Target, a DUF4145 domain-containing protein from Pseudomonas: MKIDHWHSDYGDVDPELYPPRISRKAPDWLWNLPSDWWSLMREIYGALHANSRRLAVMGSRTVIDLYLTEAVGNGGSFKERLDRLVSSGQLAPDDRSTLNAALEAGNAAAHRGHTPNASDLSAVMDIVEHLLHKFVLKRRADSLQKNIPARNHK

Starting binder, a 90-residue minibinder: MSKRLIVELDGKVVKEVTIEPGDVLRESMKKALREVFSKYGPDKPLELEVIRDDPDGVLYLMRFGENRYELTLQEGDEYFLVRVRKLKKQ

Everything below, structures and outcomes alike, is computed rather than measured, and experiments could tell a different story.

The site on the target combines a loop, running through Ala26, Asp28, Trp31, Asn32, Leu33 and Pro34, with nearby helical residues, chiefly Ser35, Asp36, Trp38, Ser39, Arg42, Tyr45, Gly46, His49, Phe135 and Arg139. Two exposed tryptophans, Trp31 and Trp38, offer broad aromatic surfaces, while Arg42 and Arg139 supply positive charge.

The starting binder meets this surface with three regions. Its loop at Glu20 to Val24 runs along target Ser35 and Asp36, largely through backbone hydrogen bonds. Its first helix sets Leu25, Arg26 and Met29 against the tryptophans. Its strands add Leu48, Val50 and Tyr60 at Trp31, and Leu73, Glu75 and Phe80 at Trp38, while Asp53 forms a salt bridge with Arg42. In each trial, the incumbent is the best design so far.

### Trial 1: p.Tyr60Phe

Tyr60 sits on the binder's fourth strand, where its ring lies against target Trp31. The substitution removes the hydroxyl and keeps the ring.

p.Tyr60Phe, predicted call: worse. The incumbent stays. Phe60 still rests on Trp31, so the contacts do not explain the loss. The missing hydroxyl is the only chemical change, which suggests that some polarity is useful here.

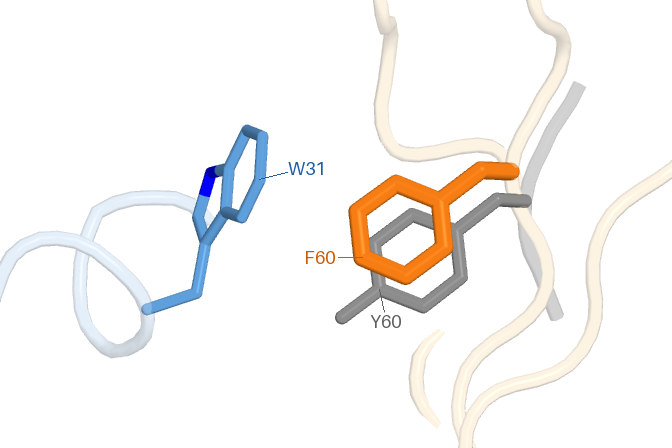
Close-up of p.Tyr60Phe beside target Trp31, with the old side chain in gray, the new one in orange and the target residue in blue. Only one of the repeated predictions is pictured each time, with dashes for its possible hydrogen bonds; the text counts only contacts that most of the models share.

### Trial 2: p.Leu73Tyr

Leu73, on the fifth strand, packs against target Trp38. Tyrosine is larger, aromatic and partly polar.

The p.Leu73Tyr substitution is predicted to reduce affinity for the target by a large margin, and the incumbent stays. The model offers no trustworthy placement for the variant, so its contacts cannot be read. A likely reason is that the space beside Trp38 suits leucine's size better than a bulky ring.

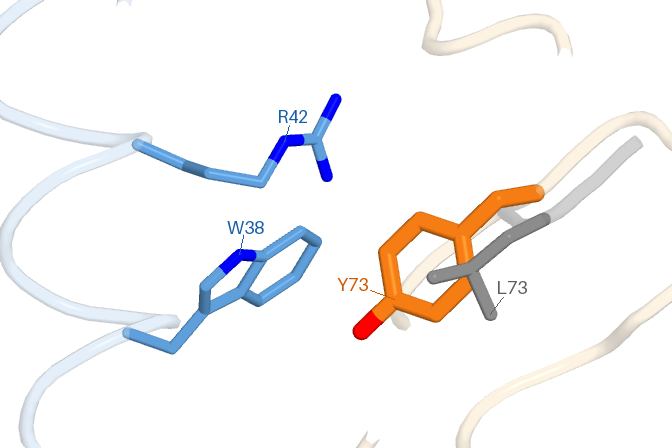
Close-up of p.Leu73Tyr, with target Trp38 and Arg42 drawn.

### Trial 3: p.Leu48Ile

Leu48, on the third strand, packs on target Trp31. Isoleucine has the same size and greasiness but branches closer to the backbone.

p.Leu48Ile in the binder, when compared with the incumbent, produces tighter predicted binding, and it is carried forward. Ile48 keeps the Trp31 contact. Elsewhere, Pro55 now reaches target Gly46, and Val58 touches Trp38 and Arg42. These additions may account for the gain, though they lie away from the substituted residue.

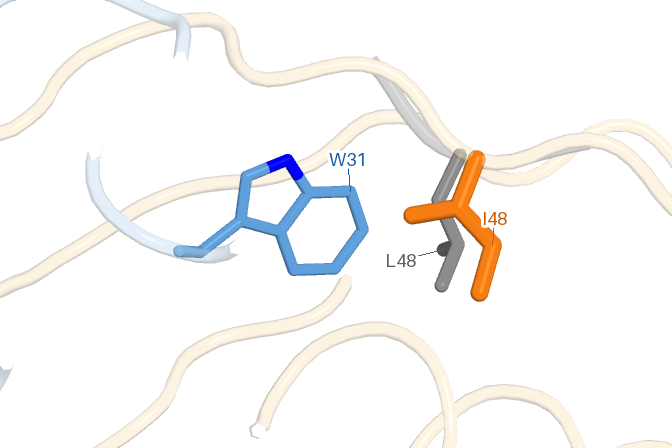
Close-up of p.Leu48Ile, with target Trp31 drawn.

### Trial 4: p.Val24Ile + p.Pro55Leu

Two loop residues change together. Val24 packs on target Asn32. Pro55 packs on Gly46 and His49, and its backbone hydrogen-bonds to Arg42.

The target bound by the p.Val24Ile + p.Pro55Leu variant is predicted to associate more readily than the incumbent, so both substitutions are carried forward. The pose shifts. Ile24 now covers Asn32, Leu33, Pro34 and Arg139, while Leu55 keeps His49. Glu75 gains packing on Trp38, and Val58 loses its contacts with Trp38 and Arg42. The larger side chain at 24 plausibly helps by covering more nonpolar surface, but the trial does not separate the two substitutions.

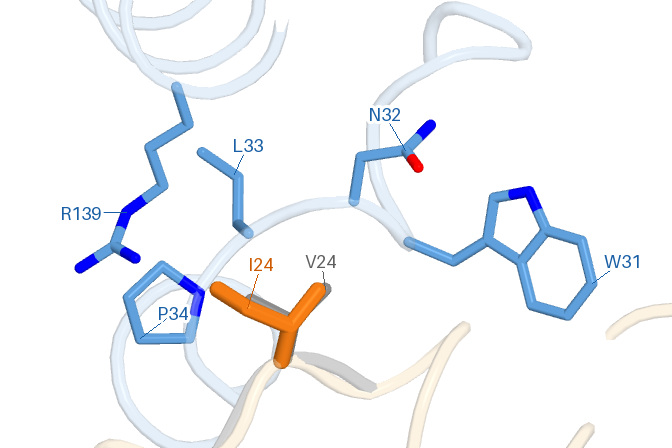
Close-up of p.Val24Ile, the old binder laid onto the new pose, with target Trp31, Asn32, Leu33, Pro34 and Arg139 drawn.

### Trial 5: p.Tyr60Val + p.Phe80Tyr

Tyr60 again starts against target Trp31. Phe80, on the sixth strand, packs on Ser35 and Trp38. One substitution removes an aromatic ring, and the other adds a hydroxyl to one.

p.Tyr60Val + p.Phe80Tyr, predicted call: much worse. The incumbent stays. Val60 still touches Trp31, and Tyr80 gains a hydrogen bond to Ser39 but gives up its packing on Ser35. The first helix also suffers: Leu25 loses its packing on Trp31 and its backbone hydrogen bond with Leu33, and Arg26 no longer packs on Asn32. Those losses probably outweigh the new hydrogen bond, though neither substitution can be blamed alone.

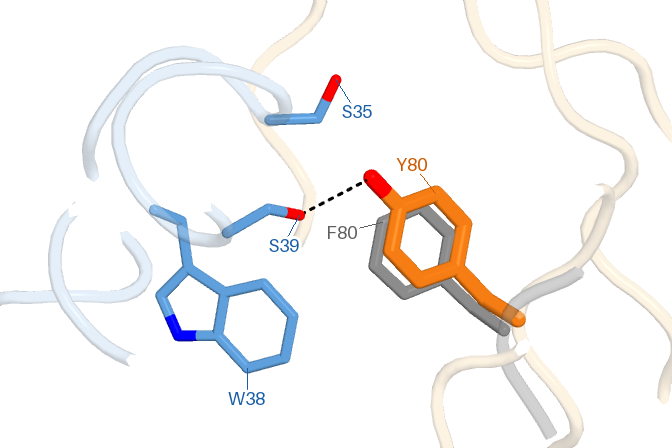
Close-up of p.Phe80Tyr, with target Ser35, Trp38 and Ser39 drawn.

### Trial 6: p.Ile24Asp

Ile24 lies in the loop before the first helix, against target Asn32, Leu33, Pro34 and Arg139. Aspartate is smaller and negatively charged.

The p.Ile24Asp substitution is predicted to reduce affinity for the target greatly, and the incumbent stays. The variant's pose is too uncertain to interpret. The likely cost is putting a charge beside Leu33 and Pro34; the nearby positive Arg139 does not appear to compensate.

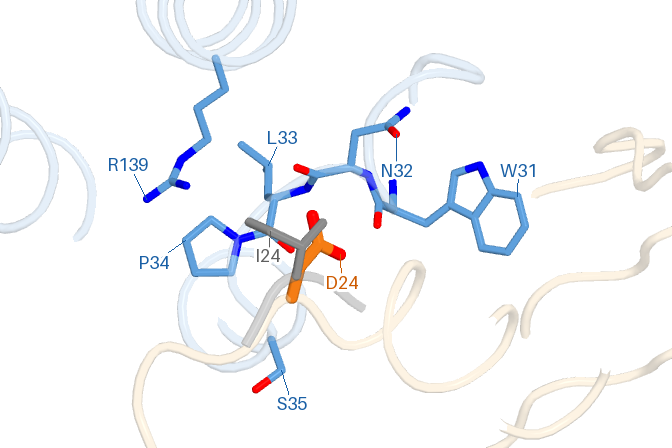
Close-up of p.Ile24Asp, the variant laid onto the earlier design's pose, with target Trp31, Asn32, Leu33, Pro34, Ser35 and Arg139 drawn.

### Trial 7: p.Leu25Val + p.Arg26Glu + p.Leu59Glu

Leu25 and Arg26 open the first helix. Leu25 packs on target Trp31 and Trp38 and shares a backbone hydrogen bond with Leu33. Arg26 packs on Trp31 and Asn32 and has a backbone hydrogen bond with Trp31. Leu59, on the fourth strand, has no lasting target contact.

The three substitutions together in the binder, when compared with the incumbent, produce far looser predicted binding, and none is kept. No reliable pose emerges. Shrinking Leu25 and reversing the charge at Arg26 both disturb residues that face the target, but the trial cannot say which change matters most.

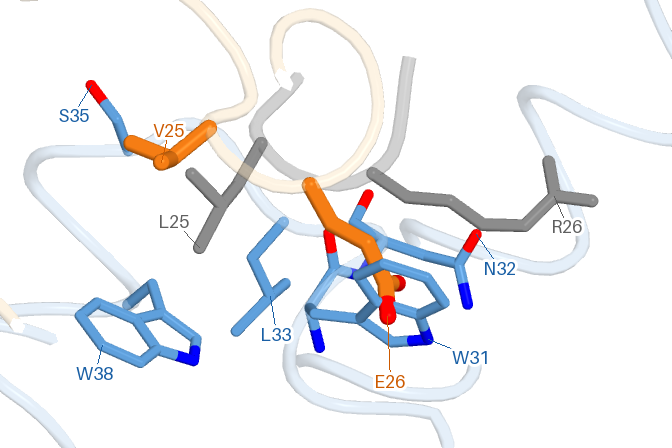
Close-up of p.Leu25Val and p.Arg26Glu, the variant laid onto the earlier design's pose, with target Trp31, Asn32, Leu33, Ser35 and Trp38 drawn.

### Trial 8: p.Arg26His

Here Arg26 changes alone, from its place against target Trp31 and Asn32. Histidine is shorter and less reliably charged.

The target bound by the p.Arg26His variant is predicted to associate much less readily than the incumbent, which stays. His26 keeps the same packing and the backbone hydrogen bond with Trp31, but neighboring Leu25 loses its packing on Trp31. Arginine's length and steady positive charge may matter here, although the contacts account for only part of so large a drop.

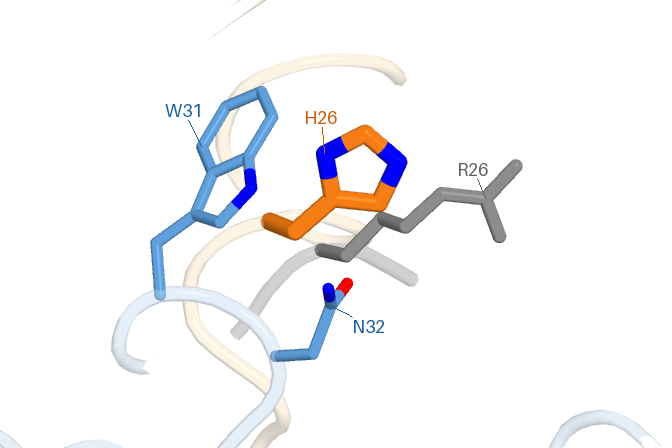
Close-up of p.Arg26His, with target Trp31 and Asn32 drawn.

### Trial 9: p.Leu73Ile

Leu73 is tested again at target Trp38, this time with a side chain of equal size and different branching.

p.Leu73Ile, predicted call: worse. The incumbent stays. Ile73 still packs on Trp38, and Val58 gains a contact with Arg42, but Glu75 loses its packing on Trp38. The position seems sensitive to side-chain shape as well as to bulk.

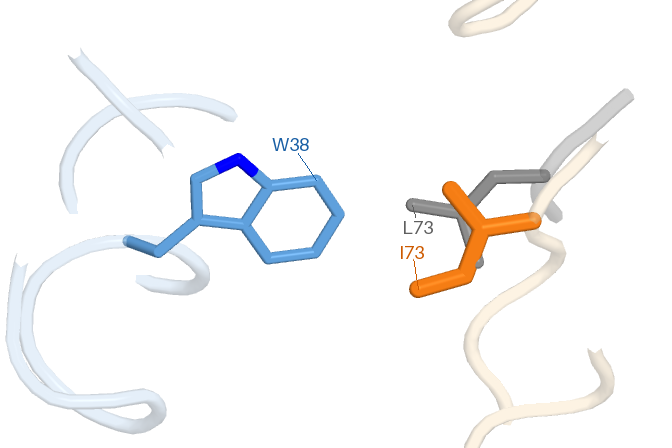
Close-up of p.Leu73Ile, with target Trp38 drawn.

### Trial 10: p.Leu55Ile + p.Val58Asp + p.Leu59Ile

Leu55 packs on target His49. Val58 grazes Trp38 and Arg42, and Leu59 has no steady contact.

The combined substitution is predicted to reduce affinity for the target, and the incumbent stays. Ile55 still packs on His49, and Asp58 forms a salt bridge with Arg42. That new bridge may add little because Asp53 already offers Arg42 an acidic partner, but the source of the loss is not isolated.

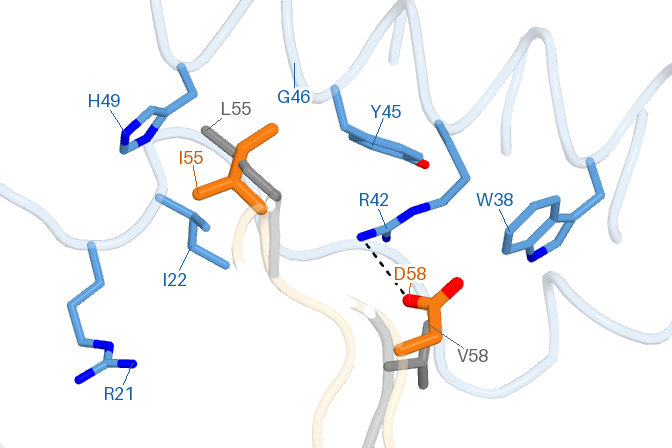
Close-up of p.Leu55Ile and p.Val58Asp, with target residues including Trp38, Arg42, Tyr45, Gly46 and His49 drawn.

### Trial 11: p.Ile19Val + p.Lys30Glu + p.Gly57Ser

These three residues sit at the margins of the interface. Ile19, on the second strand, grazes target Ser35. Lys30, on the first helix, has no steady contact, and Gly57, in a loop, brushes Arg42.

The three substitutions together in the binder, when compared with the incumbent, produce tighter predicted binding, and all are carried forward. Val19 and Ser57 keep their faint contacts, and Glu30 now comes lightly against Trp31. Leu25 also packs on Ser35, and Arg26 gains a hydrogen bond to Asn32. The firmer helix contacts are a plausible reason, but credit cannot be divided among the three.

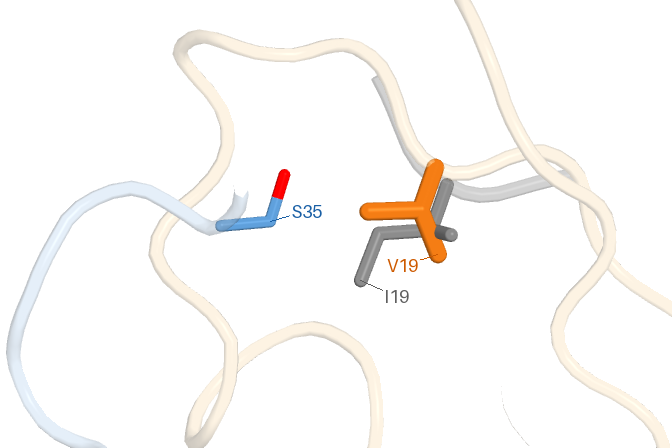
Close-up of p.Ile19Val, with target Ser35 drawn.

### Trial 12: p.Pro42Ala + p.Glu66Asp + p.Gln74Arg

Pro42 and Glu66 are in loops and Gln74 is on the fifth strand. None has a steady target contact.

The target bound by this triple variant is predicted to associate about as readily as the incumbent, which stays. The new residues make no steady contact either, consistent with positions remote from the interface.

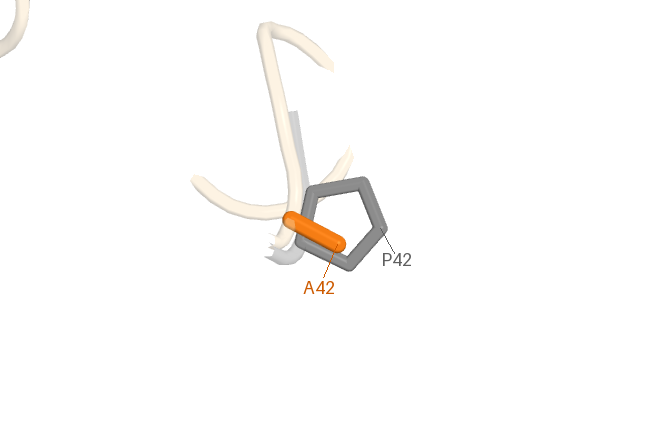
Close-up of p.Pro42Ala, with no target residue near enough to be drawn.

### Trial 13: p.Ile24His + p.Val50Ile + p.Glu75Asn

Ile24 covers target Asn32, Leu33, Pro34 and Arg139. Val50 packs on Asp28 and Trp31. Glu75 packs on Trp38 and hydrogen-bonds to Ser39.

p.Ile24His + p.Val50Ile + p.Glu75Asn, predicted call: much worse. The incumbent stays. His24 gains hydrogen bonds to Arg139 and to the backbone of Asn32, and it reaches Phe135. Asn75 keeps its contacts, but Ile50 loses Trp31, and Pro21 loses its backbone hydrogen bonds with Ser35 and Asp36. New polar contacts at 24 probably do not repay those losses, though the trial leaves the blame shared.

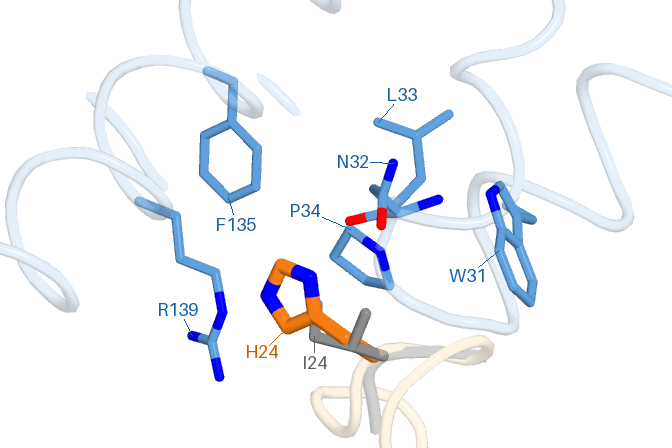
Close-up of p.Ile24His, with target Trp31, Asn32, Leu33, Pro34, Phe135 and Arg139 drawn.

### Trial 14: p.Pro42Ala + p.Leu59Ile

Neither Pro42 nor Leu59 has a steady contact with the target.

The paired substitution is predicted to be roughly neutral with respect to affinity for the target, and the incumbent stays. Ala42 and Ile59 remain out of steady contact, which fits the small effect.

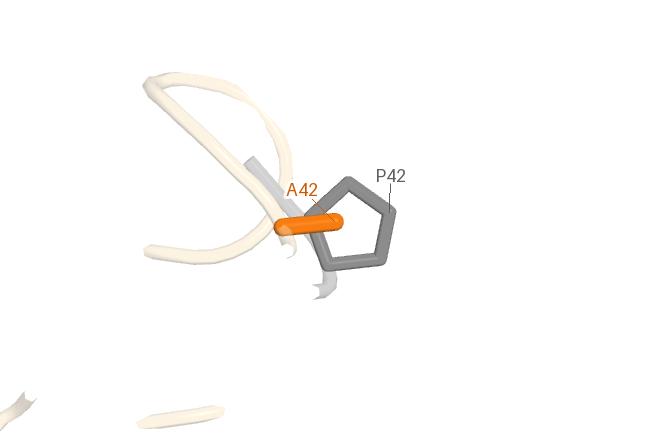
Close-up of p.Pro42Ala, with no target residue near enough to be drawn.

### Trial 15: p.Leu59Ile

Leu59 now changes alone, still without a steady target contact.

p.Leu59Ile in the binder, when compared with the incumbent, produces about equivalent predicted binding, and the incumbent stays. Ile59 makes no steady contact either, and swapping one greasy side chain for another of equal size appears to matter little.

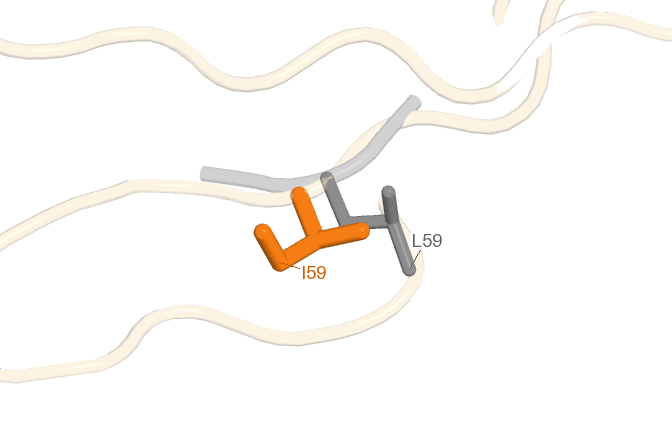
Close-up of p.Leu59Ile, with no target residue near enough to be drawn.

### Trial 16: p.Asp23Glu + p.Arg26Asp + p.Val58Ile

Asp23 shares a backbone hydrogen bond with target Ser35. Arg26 packs on Trp31 and Asn32 and hydrogen-bonds to both. Val58 only grazes Trp38 and Arg42.

The target bound by this triple variant is predicted to associate far less readily than the incumbent, which stays. The pose cannot be trusted, so the contacts give no explanation. Replacing positive Arg26 with a shorter, negative residue is a likely contributor, but it is not tested alone here.

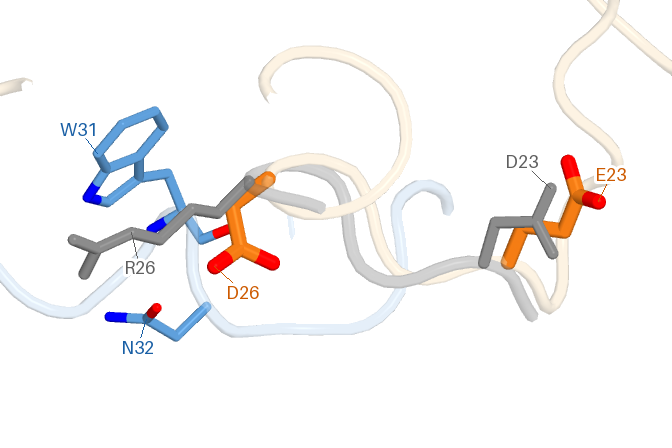
Close-up of p.Arg26Asp and p.Asp23Glu, the variant laid onto the earlier design's pose, with target Trp31 and Asn32 drawn.

### Trial 17: p.Pro21Leu

Pro21 sits in the loop before the first helix. It packs on target Asp36 and makes backbone hydrogen bonds with Ser35 and Asp36.

p.Pro21Leu, predicted call: worse. The incumbent stays. Leu21 still packs on Asp36 and keeps a backbone hydrogen bond to Ser35, but the backbone-to-backbone hydrogen bonds with Ser35 and Asp36 disappear. Their loss is the likely reason.

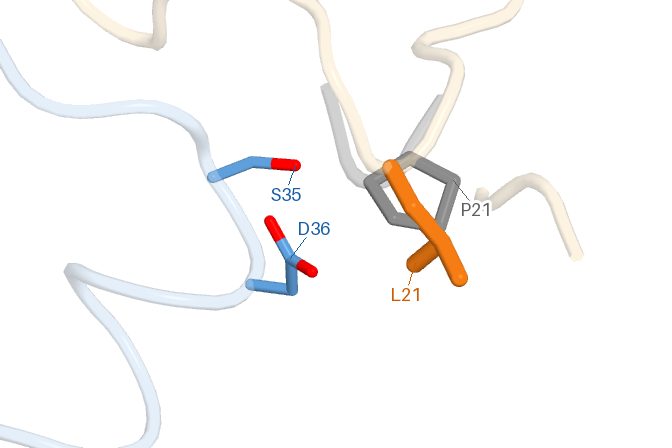
Close-up of p.Pro21Leu, with target Ser35 and Asp36 drawn.

### The best design

The best design is the one set in trial 11. It carries p.Ile19Val, p.Val24Ile, p.Lys30Glu, p.Leu48Ile, p.Pro55Leu and p.Gly57Ser, and it is predicted to bind far better than the starting binder.

Best binder: MSKRLIVELDGKVVKEVTVEPGDILRESMEKALREVFSKYGPDKPLEIEVIRDDLDSVLYLMRFGENRYELTLQEGDEYFLVRVRKLKKQ

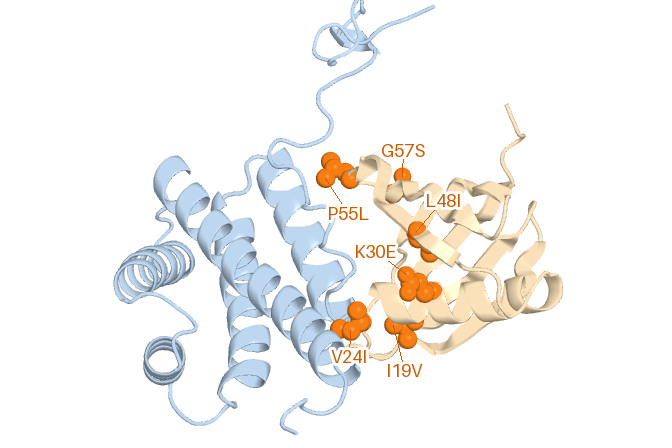
The whole final complex, with the target in pale blue, the binder in pale orange and the side chains that differ from the start as orange spheres.

### What this target wants from a binder

The predictions favor greasy, well-shaped side chains over the two target tryptophans. At Trp31, isoleucine at 48 does better than leucine, and tyrosine at 60 does better than phenylalanine. At Trp38, leucine at 73 outperforms both isoleucine and tyrosine. Phe80 also serves this patch, although its replacement is tested only alongside a change at 60.

Position 24 favors a nonpolar residue large enough to cover Leu33 and Pro34. Aspartate is strongly disfavored there, and histidine appears only in a losing combination. Position 26 favors arginine: histidine alone costs a great deal, and both acidic replacements sit in combinations that fare badly. Proline at 21 is preferred to leucine, apparently because it accompanies a fuller set of backbone hydrogen bonds with Ser35 and Asp36.

Asp53 answers the positive charge of Arg42, and in the best model Glu27 does the same for Arg139; neither is tested by substitution. A second acid near Arg42, at 58, brings no visible benefit in its one combined trial. Leucine at 55 arrives in a winning pair, so its own share is unknown, as are the shares of the changes at 19, 30 and 57.

The predictions advise against charge at 24, loss of arginine at 26 and reshaping of Leu73. Position 59 tolerates isoleucine, and changes at 42, 66 and 74 have little predicted effect, so effort is better spent on the residues that touch the target.